# Designing a minibinder for a β-strand edge on an AsnC-family regulator

An exposed β-strand poses a double chemical problem: its backbone offers hydrogen bonds that require precise alignment, while the side chains around it need partners of suitable size and polarity. Here the target was an AsnC-family transcriptional regulator from Pseudomonadota, possibly just one domain of it, with arginines along the strand and methionines and phenylalanines nearby.

Target sequence: MTFIVMVELERERIDQLDAFRRIVRKEVQVQQCYYVTGEADFTLICTARNMADFEALTQRLFFENANVRRFRTSVVMDRAKVGLSVSTEEE

Starting binder, 79 residues: SRRRRIAAFAYRAVLRLFRGRGIKALTITFEKLDPDDDDGPVRVTFDAVLETGKTITFTVDATDEDDVRDALKKAVEAQ

The two are predicted to dock like this:
């Protein structure tokens, strides 16, 4: 199963952003992590075997992290297209 | 902890909705209202769109899973 998670931190100093990045980098179930503009600080792409496995992941990453204020989970129903390529050619 | 039970119930409710109904879209938001208190309240926002086009939506400031259960029950009965 694939999940998109938007994460908002309480404190956003450089050292605290780096601390969150380090936690996420150790977590094999986090496939991608983006520092984004807007109300959320990070957007994660996570995988889990099932919903119970994902719930356990949220405990490790978000509930047990005092600096995580808020997170929103969207369940991915279909991976219709996956890619990150950017064309640099103009026509 | 109470927050763990809140989250566990919310995700179990998803499983029941999937088994009983087709789900077209689903988001769940958890917000710690007191991040220094591990047993403090959590604001839960639940948004589901069923394959029928009906919606199940609620927001609750929960101190335990019963608060989430009651809010979900009301939202389902309103549909």
């Amino acid at each position: 199963m694939t999940f998109i998670v938007m994460v908002e931190l309480e404190r956003e100093r450089i050292d605290q952003l780096d601390a969150f990045r380090r936690i996420v980098r150790k977590e094999v179930q986090v496939q991608q992590c983006y520092y984004v503009t807007g109300e959320a600080d990070f957007t994660l792409i996570c995988t889990a075997r099932n919903m119970a496995d994902f719930e356990a992941l949220t405990q490790r990453l978000f509930f047990e992290n005092a600096n995580v204020r808020r997170f929103r989970t969207s369940v991915v129903m279909d991976r219709a297209k996956v890619g990150l390529s950017v064309s640099t050619e103009e026509e | 902890s109470r927050r763990r039970r809140i989250a566990a119930f919310a995700y179990r409710a998803v499983l029941r909705l999937f088994r009983g109904r087709g789900i077209k879209a689903l988001t769940i938001t958890f917000e710690k209202l007191d991040p220094d208190d591990d047993d403090g309240p959590v604001r839960v926002t639940f948004d589901a769109v069923l394959e029928t086009g009906k919606t199940i939506t609620f927001t609750v400031d929960a101190t335990d899973e019963d608060d989430v259960r009651d809010a979900l029950k009301k939202a389902v009965e309103a549909q």

All structures were computed, and every effect on binding reflects a prediction model's assessment of the interface rather than a measurement.

The binder's first strand paired with target residues R69 to V75, while its first helix lay against the target's helical surface from M51 to E64. Each variant was made from the best design so far, called the template, and compared with it.

## The helix tip and the paired strand

The first variant carried R3->Y, near the start of the binder's helix, where the arginine had rested on target F63. This was predicted to impair binding severely. The tyrosine still reached F63, but binder F30 lost its contact with that ring, and binder K32 lost its hydrogen bonds to the backbone of target F62 and F63. A rigid aromatic group may have disturbed the fit of these neighbours.

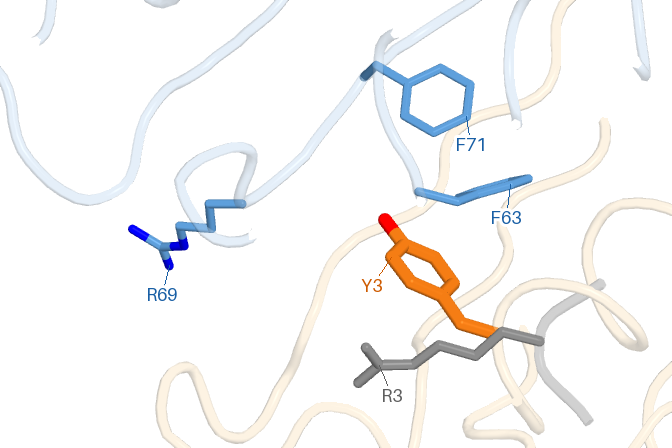
R3->Y near target F63, R69 and F71, with the old side chain in gray, the new one in orange and target residues in blue. Dashes in these pictures mark polar contacts in a single prediction; only those that persist from model to model count as bonds in the text.

Next came R4->T, I28->W, K32->Q and D38->Y together. R4 had touched target Q59 and formed a salt bridge with E64, I28 had paired through its backbone with target T73, and D38 had no steady partner. K32 had bonded to the backbone of target F62, F63, N65, V68 and R69.

The modelled interface deteriorated. W28 gained packing against target F3, M51, F54, T73 and V75, and Y38 reached target A66. However, the salt bridge disappeared and Q32 kept only its main-chain bond to R69. Lysine's ammonium group suits a cluster of carbonyls at the end of a helix, so its loss plausibly outweighed the added packing, though no single mutation could be blamed.

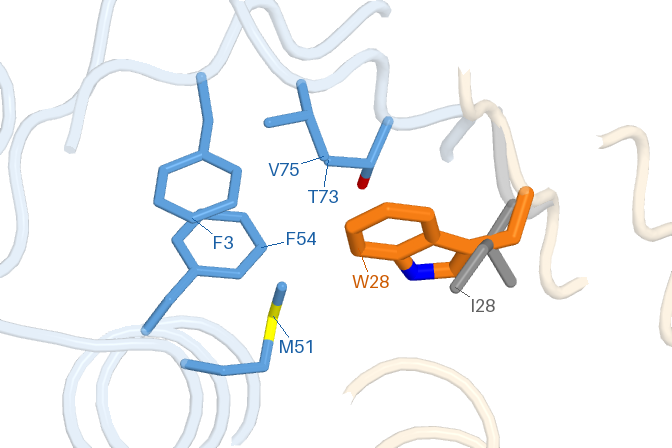
I28->W with target F3, M51, F54, T73 and V75.

Another variant combined I28->Q, T29->W, F30->E and K32->E along the binder's strand. I28 had paired with target T73, T29 had lain against R70 and R72, F30 had paired with F71 and packed on F63 and F71, and K32 had held the backbone around F62 to R69. Predicted binding fell sharply, and the binder could not be placed reliably. Carboxylates facing aromatic rings and carbonyl oxygens were likely liabilities, but their effects were not separated.

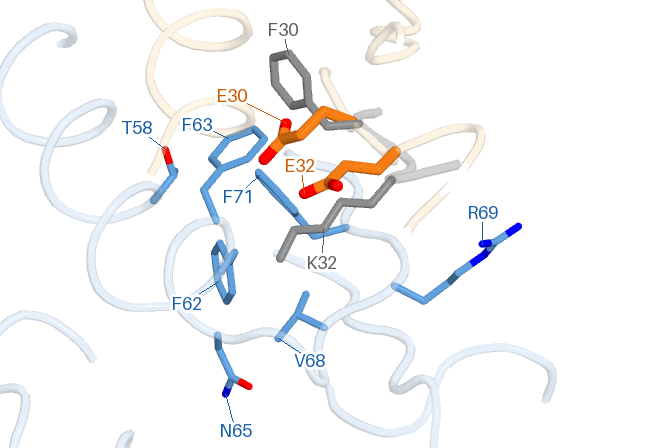
K32->E and F30->E, overlaid on the earlier pose, with target T58, F62, F63, N65, V68, R69 and F71.

F30->L alone replaced the ring that sat against target F63 and F71. The modelled interface was about as good as before. Leucine kept both contacts and the backbone bond to F71, suggesting that a sizeable hydrophobic group was enough here. The template retained phenylalanine.

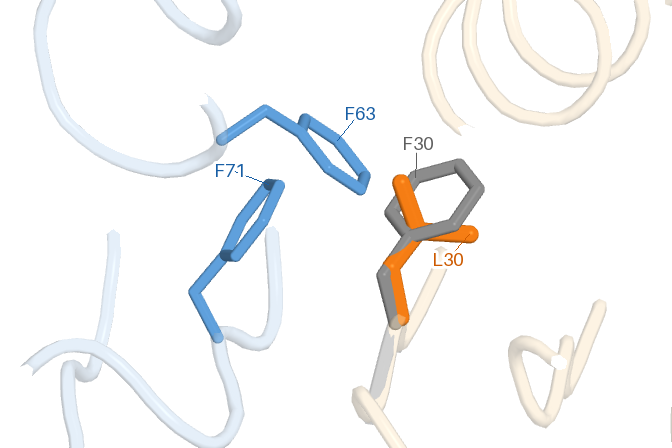
F30->L beside target F63 and F71.

## The middle of the helix

A7->N put an amide where the binder's alanine had touched target F63. It left predicted binding essentially unchanged and was not kept. The asparagine hydrogen-bonded to target T58 and packed on Q59 and F63, while binder F18 lost contact with target M77. The new bond may merely have repaid the cost of removing water from the amide.

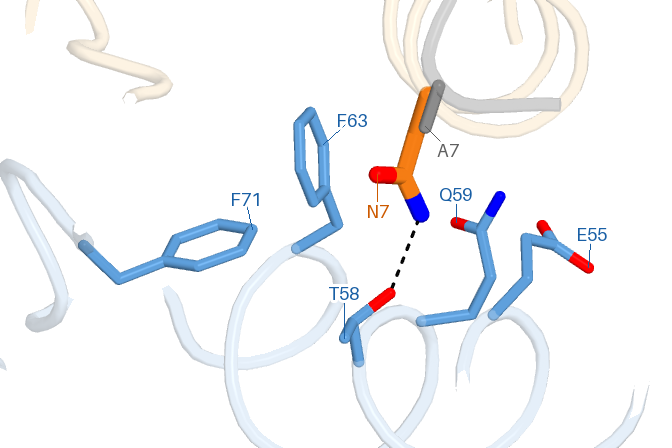
A7->N among target E55, T58, Q59, F63 and F71.

A8->K lengthened a binder residue that had only grazed target E55. The modelled interface neither improved nor deteriorated appreciably, so alanine stayed. The lysine lay against E55 without forming a salt bridge, and opposite charges near solvent probably offered little just by being close.

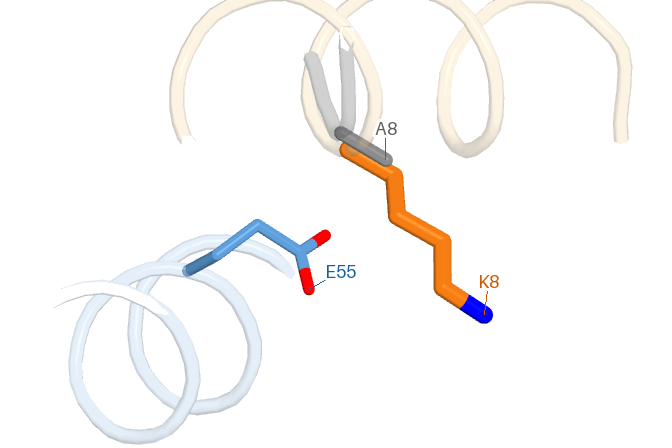
A8->K next to target E55.

## Both ends of the strand and the adjoining helix

F18->L, L26->S, E31->L and L33->K were introduced together. F18 had touched target M77, and L26 had both paired with and packed on V75. E31 had formed a salt bridge with target R69 and rested on R70, while L33 had no stable contact.

The variant was predicted to impair binding greatly. L18 and K33 had no steady partners, S26 only brushed target T73 to V75, and L31 touched both arginines but could not pair with their charge. Loosening one end of the strand while removing a salt bridge at the other could explain the result.

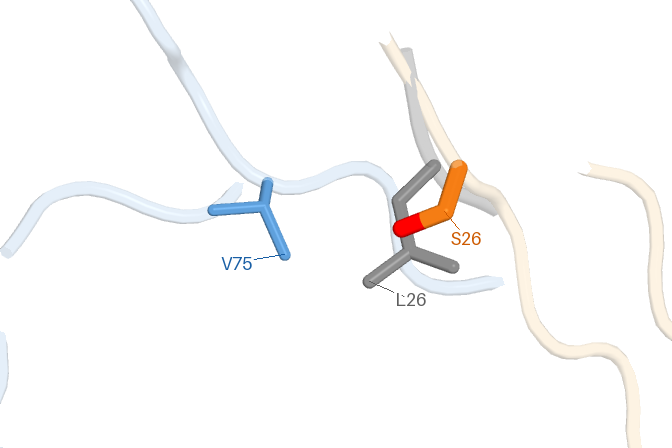
L26->S near target V75.

The next set was R4->M, L15->A, F30->N and E31->Y. Binder R4 and E31 had made salt bridges with target E64 and R69, L15 had touched M51, and F30 had packed on F63 and F71. The modelled interface deteriorated badly, leaving no dependable pose. Removing two charge pairs and making a hydrophobic contact polar may have been too much, but the result said little about any one mutation.

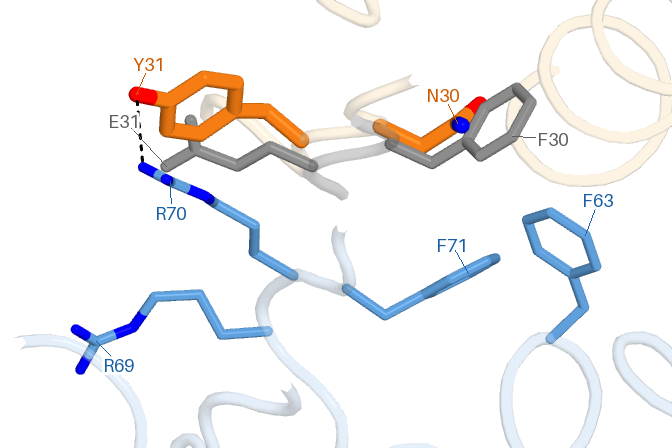
F30->N and E31->Y with target F63, R69, R70 and F71.

L26->W enlarged the binder residue that paired with and packed against target V75. Predicted binding held roughly level, and the template was unchanged. Tryptophan touched target M51 as well as V75, but the backbone bond was lost, as were the contacts of binder Y11, V14 and F18 with target T58, M51 and M77, respectively. The large ring appeared to trade existing contacts for its own.

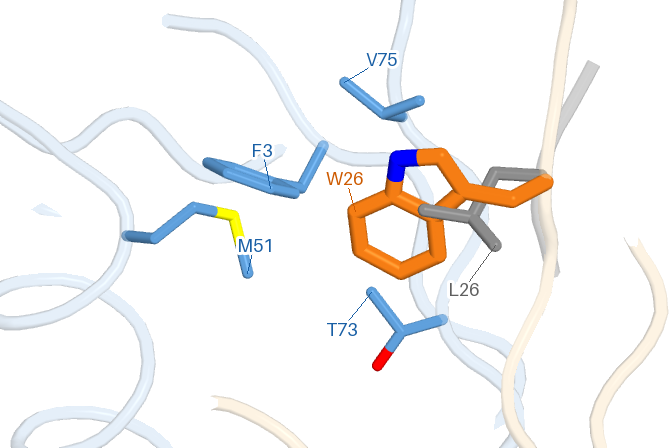
L26->W with target F3, M51, T73 and V75.

E31->F, on its own, replaced the glutamate that had formed a salt bridge with target R69 and lain against R70. It was predicted to impair binding heavily. The binder adopted a different pose, in which F31 had no consistent target contact. Together with the earlier variants carrying leucine or tyrosine here, this suggested that the negative charge helped position the strand.

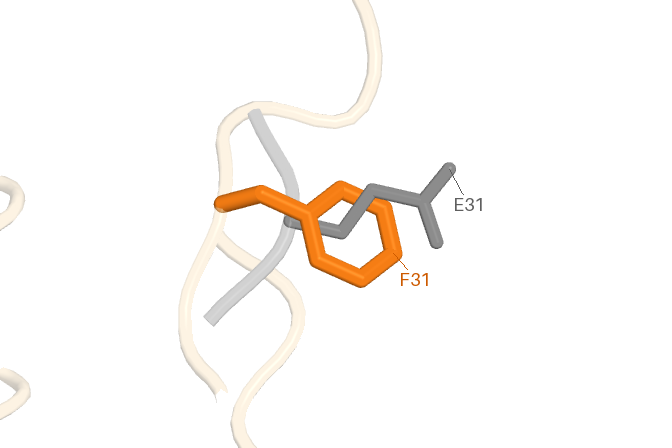
E31->F, with the old binder overlaid on the new pose and no target residue close enough to be drawn.

## Around target M51, T73 and M77

L15->A was then tested alone, shortening a binder helix residue that had packed on target M51. The modelled interface improved, and this variant became the template. Alanine still touched M51, so the contacts did not explain the gain, although a smaller side chain may have let the helix settle more comfortably. The earlier set containing this mutation had evidently masked its benefit.

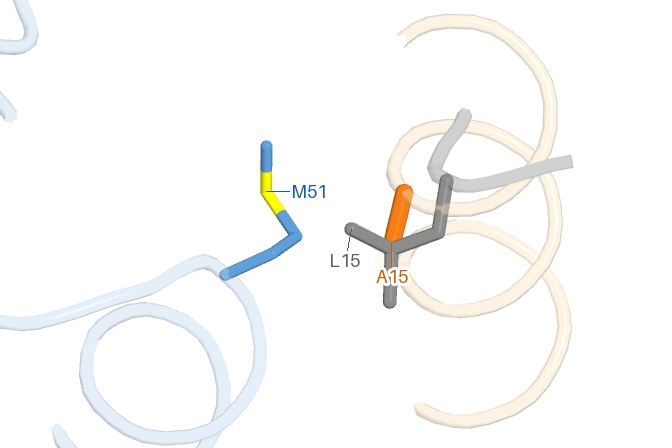
L15->A against target M51.

On that template came R3->E, A8->V, I28->K and D38->F. R3 had packed on target F63, A8 and D38 had just skimmed E55 and F63, respectively, and I28 had paired with T73. Predicted binding dropped steeply, with no trustworthy placement of the binder. A lysine facing the largely hydrophobic surface around T73 was one possible cause, and the charge reversal at position 3 another.

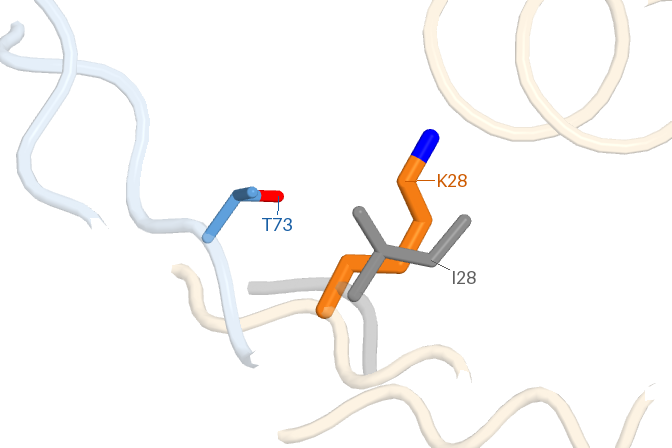
I28->K beside target T73.

I28->T placed a smaller, more polar side chain on the binder residue whose backbone bonded to target T73. It made no real difference to the modelled interface and was not carried forward. The backbone bond survived, while binder Y11 lost its own hydrogen bond to T73. Threonine, β-branched like isoleucine, probably supported the strand similarly well.

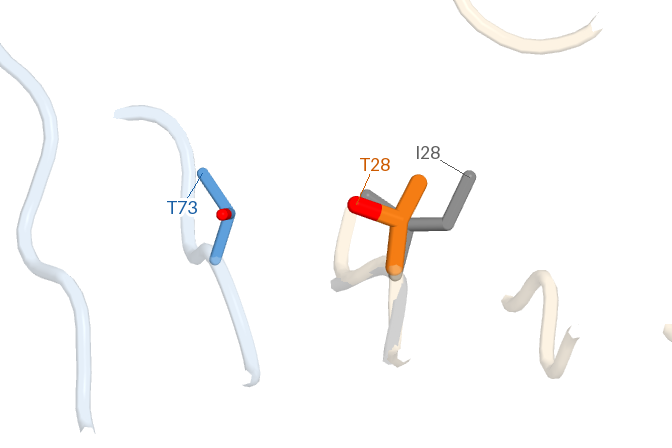
I28->T beside target T73.

F18->L was also tried alone, on a template in which the phenylalanine packed against target V75 and M77. This was predicted to improve binding, and it joined L15->A in the template. Leucine kept both contacts, while binder R3 no longer touched target F63. The contacts gave no clear reason for the gain, but an aliphatic group may have fitted this patch more easily. Its lack of contacts in the earlier combination suggested that the fit depended on its neighbours.

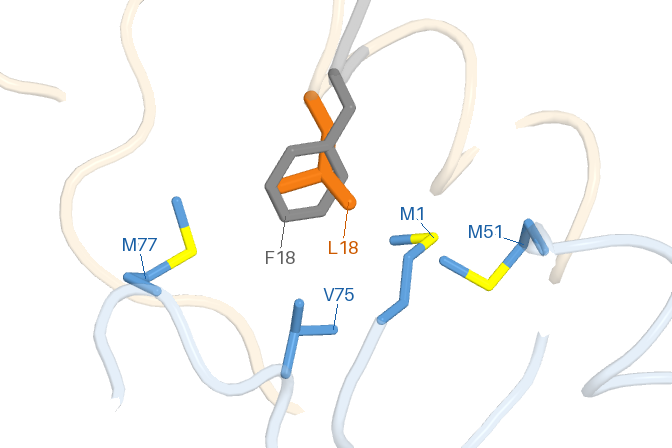
F18->L with target M1, M51, V75 and M77.

## Across the helix face and into the loop

R4->E, A7->F, A15->I and L26->Q followed as a group. R4 had touched target Q59 and formed a salt bridge with E64, A7 had met F63, A15 had met M51, and L26 had paired with V75.

The modelled interface deteriorated markedly. E4 now touched target F63 and had no salt bridge, F7 reached T58 and F71, and I15 stayed on M51. Q26 made only glancing contacts, and binder Y11, V14 and L18 each lost a partner. Added bulk may have displaced the helix while the strand's end loosened, though the individual contributions remained unknown.

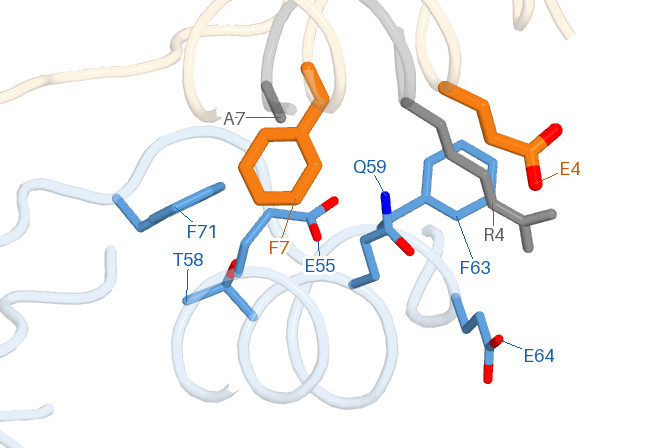
A7->F and R4->E with target E55, T58, Q59, F63, E64 and F71.

Y11->N, R16->E, I28->L and P35->V made up another variant. Y11 had packed on target M51, F54, E55 and T58 and hydrogen-bonded to T73. R16 had no steady contact, I28 had paired with target T73, and the loop residue P35 had touched target E10.

The combination was predicted to improve binding, and all four mutations were kept. N11 touched only M51 and E55, E16 stayed out of the interface, L28 preserved the backbone bond, and V35 reached R69 as well as E10. Removing the bulky tyrosine may have eased the helix's fit, or the loop contact may have helped, but none of the four was tested alone.

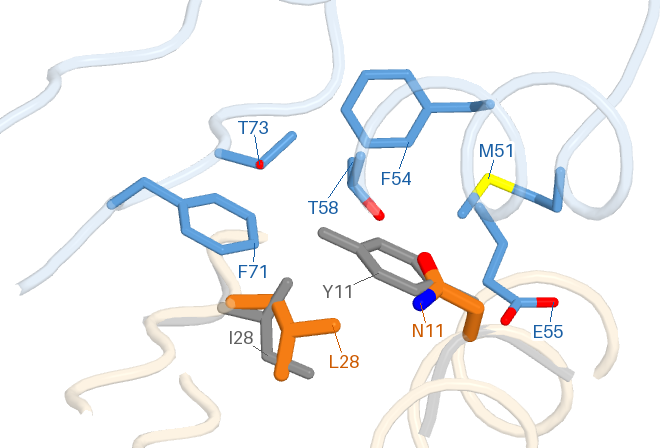
Y11->N and I28->L with target M51, F54, E55, T58, F71 and T73.

## The resulting design

That variant was the best overall, carrying Y11->N, L15->A, R16->E, F18->L, I28->L and P35->V. Its predicted binding was far better than that of the starting design, and its interface was modelled with confidence.

Final sequence: SRRRRIAAFANRAVAELLRGRGIKALTLTFEKLDVDDDDGPVRVTFDAVLETGKTITFTVDATDEDDVRDALKKAVEAQ

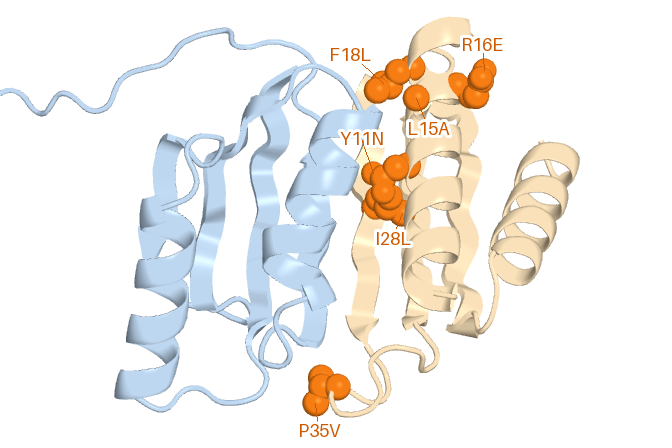
The whole final complex, with the target in pale blue, the binder in pale orange and side chains that differ from the start as orange spheres.

## What the target wanted from a binder

The predictions favored a strand whose backbone paired at binder positions 26, 28, 30 and 32 with target V75, T73, F71 and R69. Position 26 suited a hydrophobic side chain, 28 a medium-sized uncharged one, and 30 phenylalanine or leucine against target F63 and F71. Glutamate at 31, facing target R69, had the clearest support among the charged residues. Lysine at 32 also looked worth preserving for its bonds to the target backbone, although it was never changed alone.

On the binder's helix, the predictions favored modest side chains: alanine at 15 against target M51, leucine at 18 against V75 and M77, and, less certainly, asparagine at 11. They argued against tyrosine at 3 and phenylalanine at 31, and, from combined mutations only, against polar residues at 26 and 30 or lysine at 28. Extra contacts from large aromatic groups did not by themselves bring better predicted binding.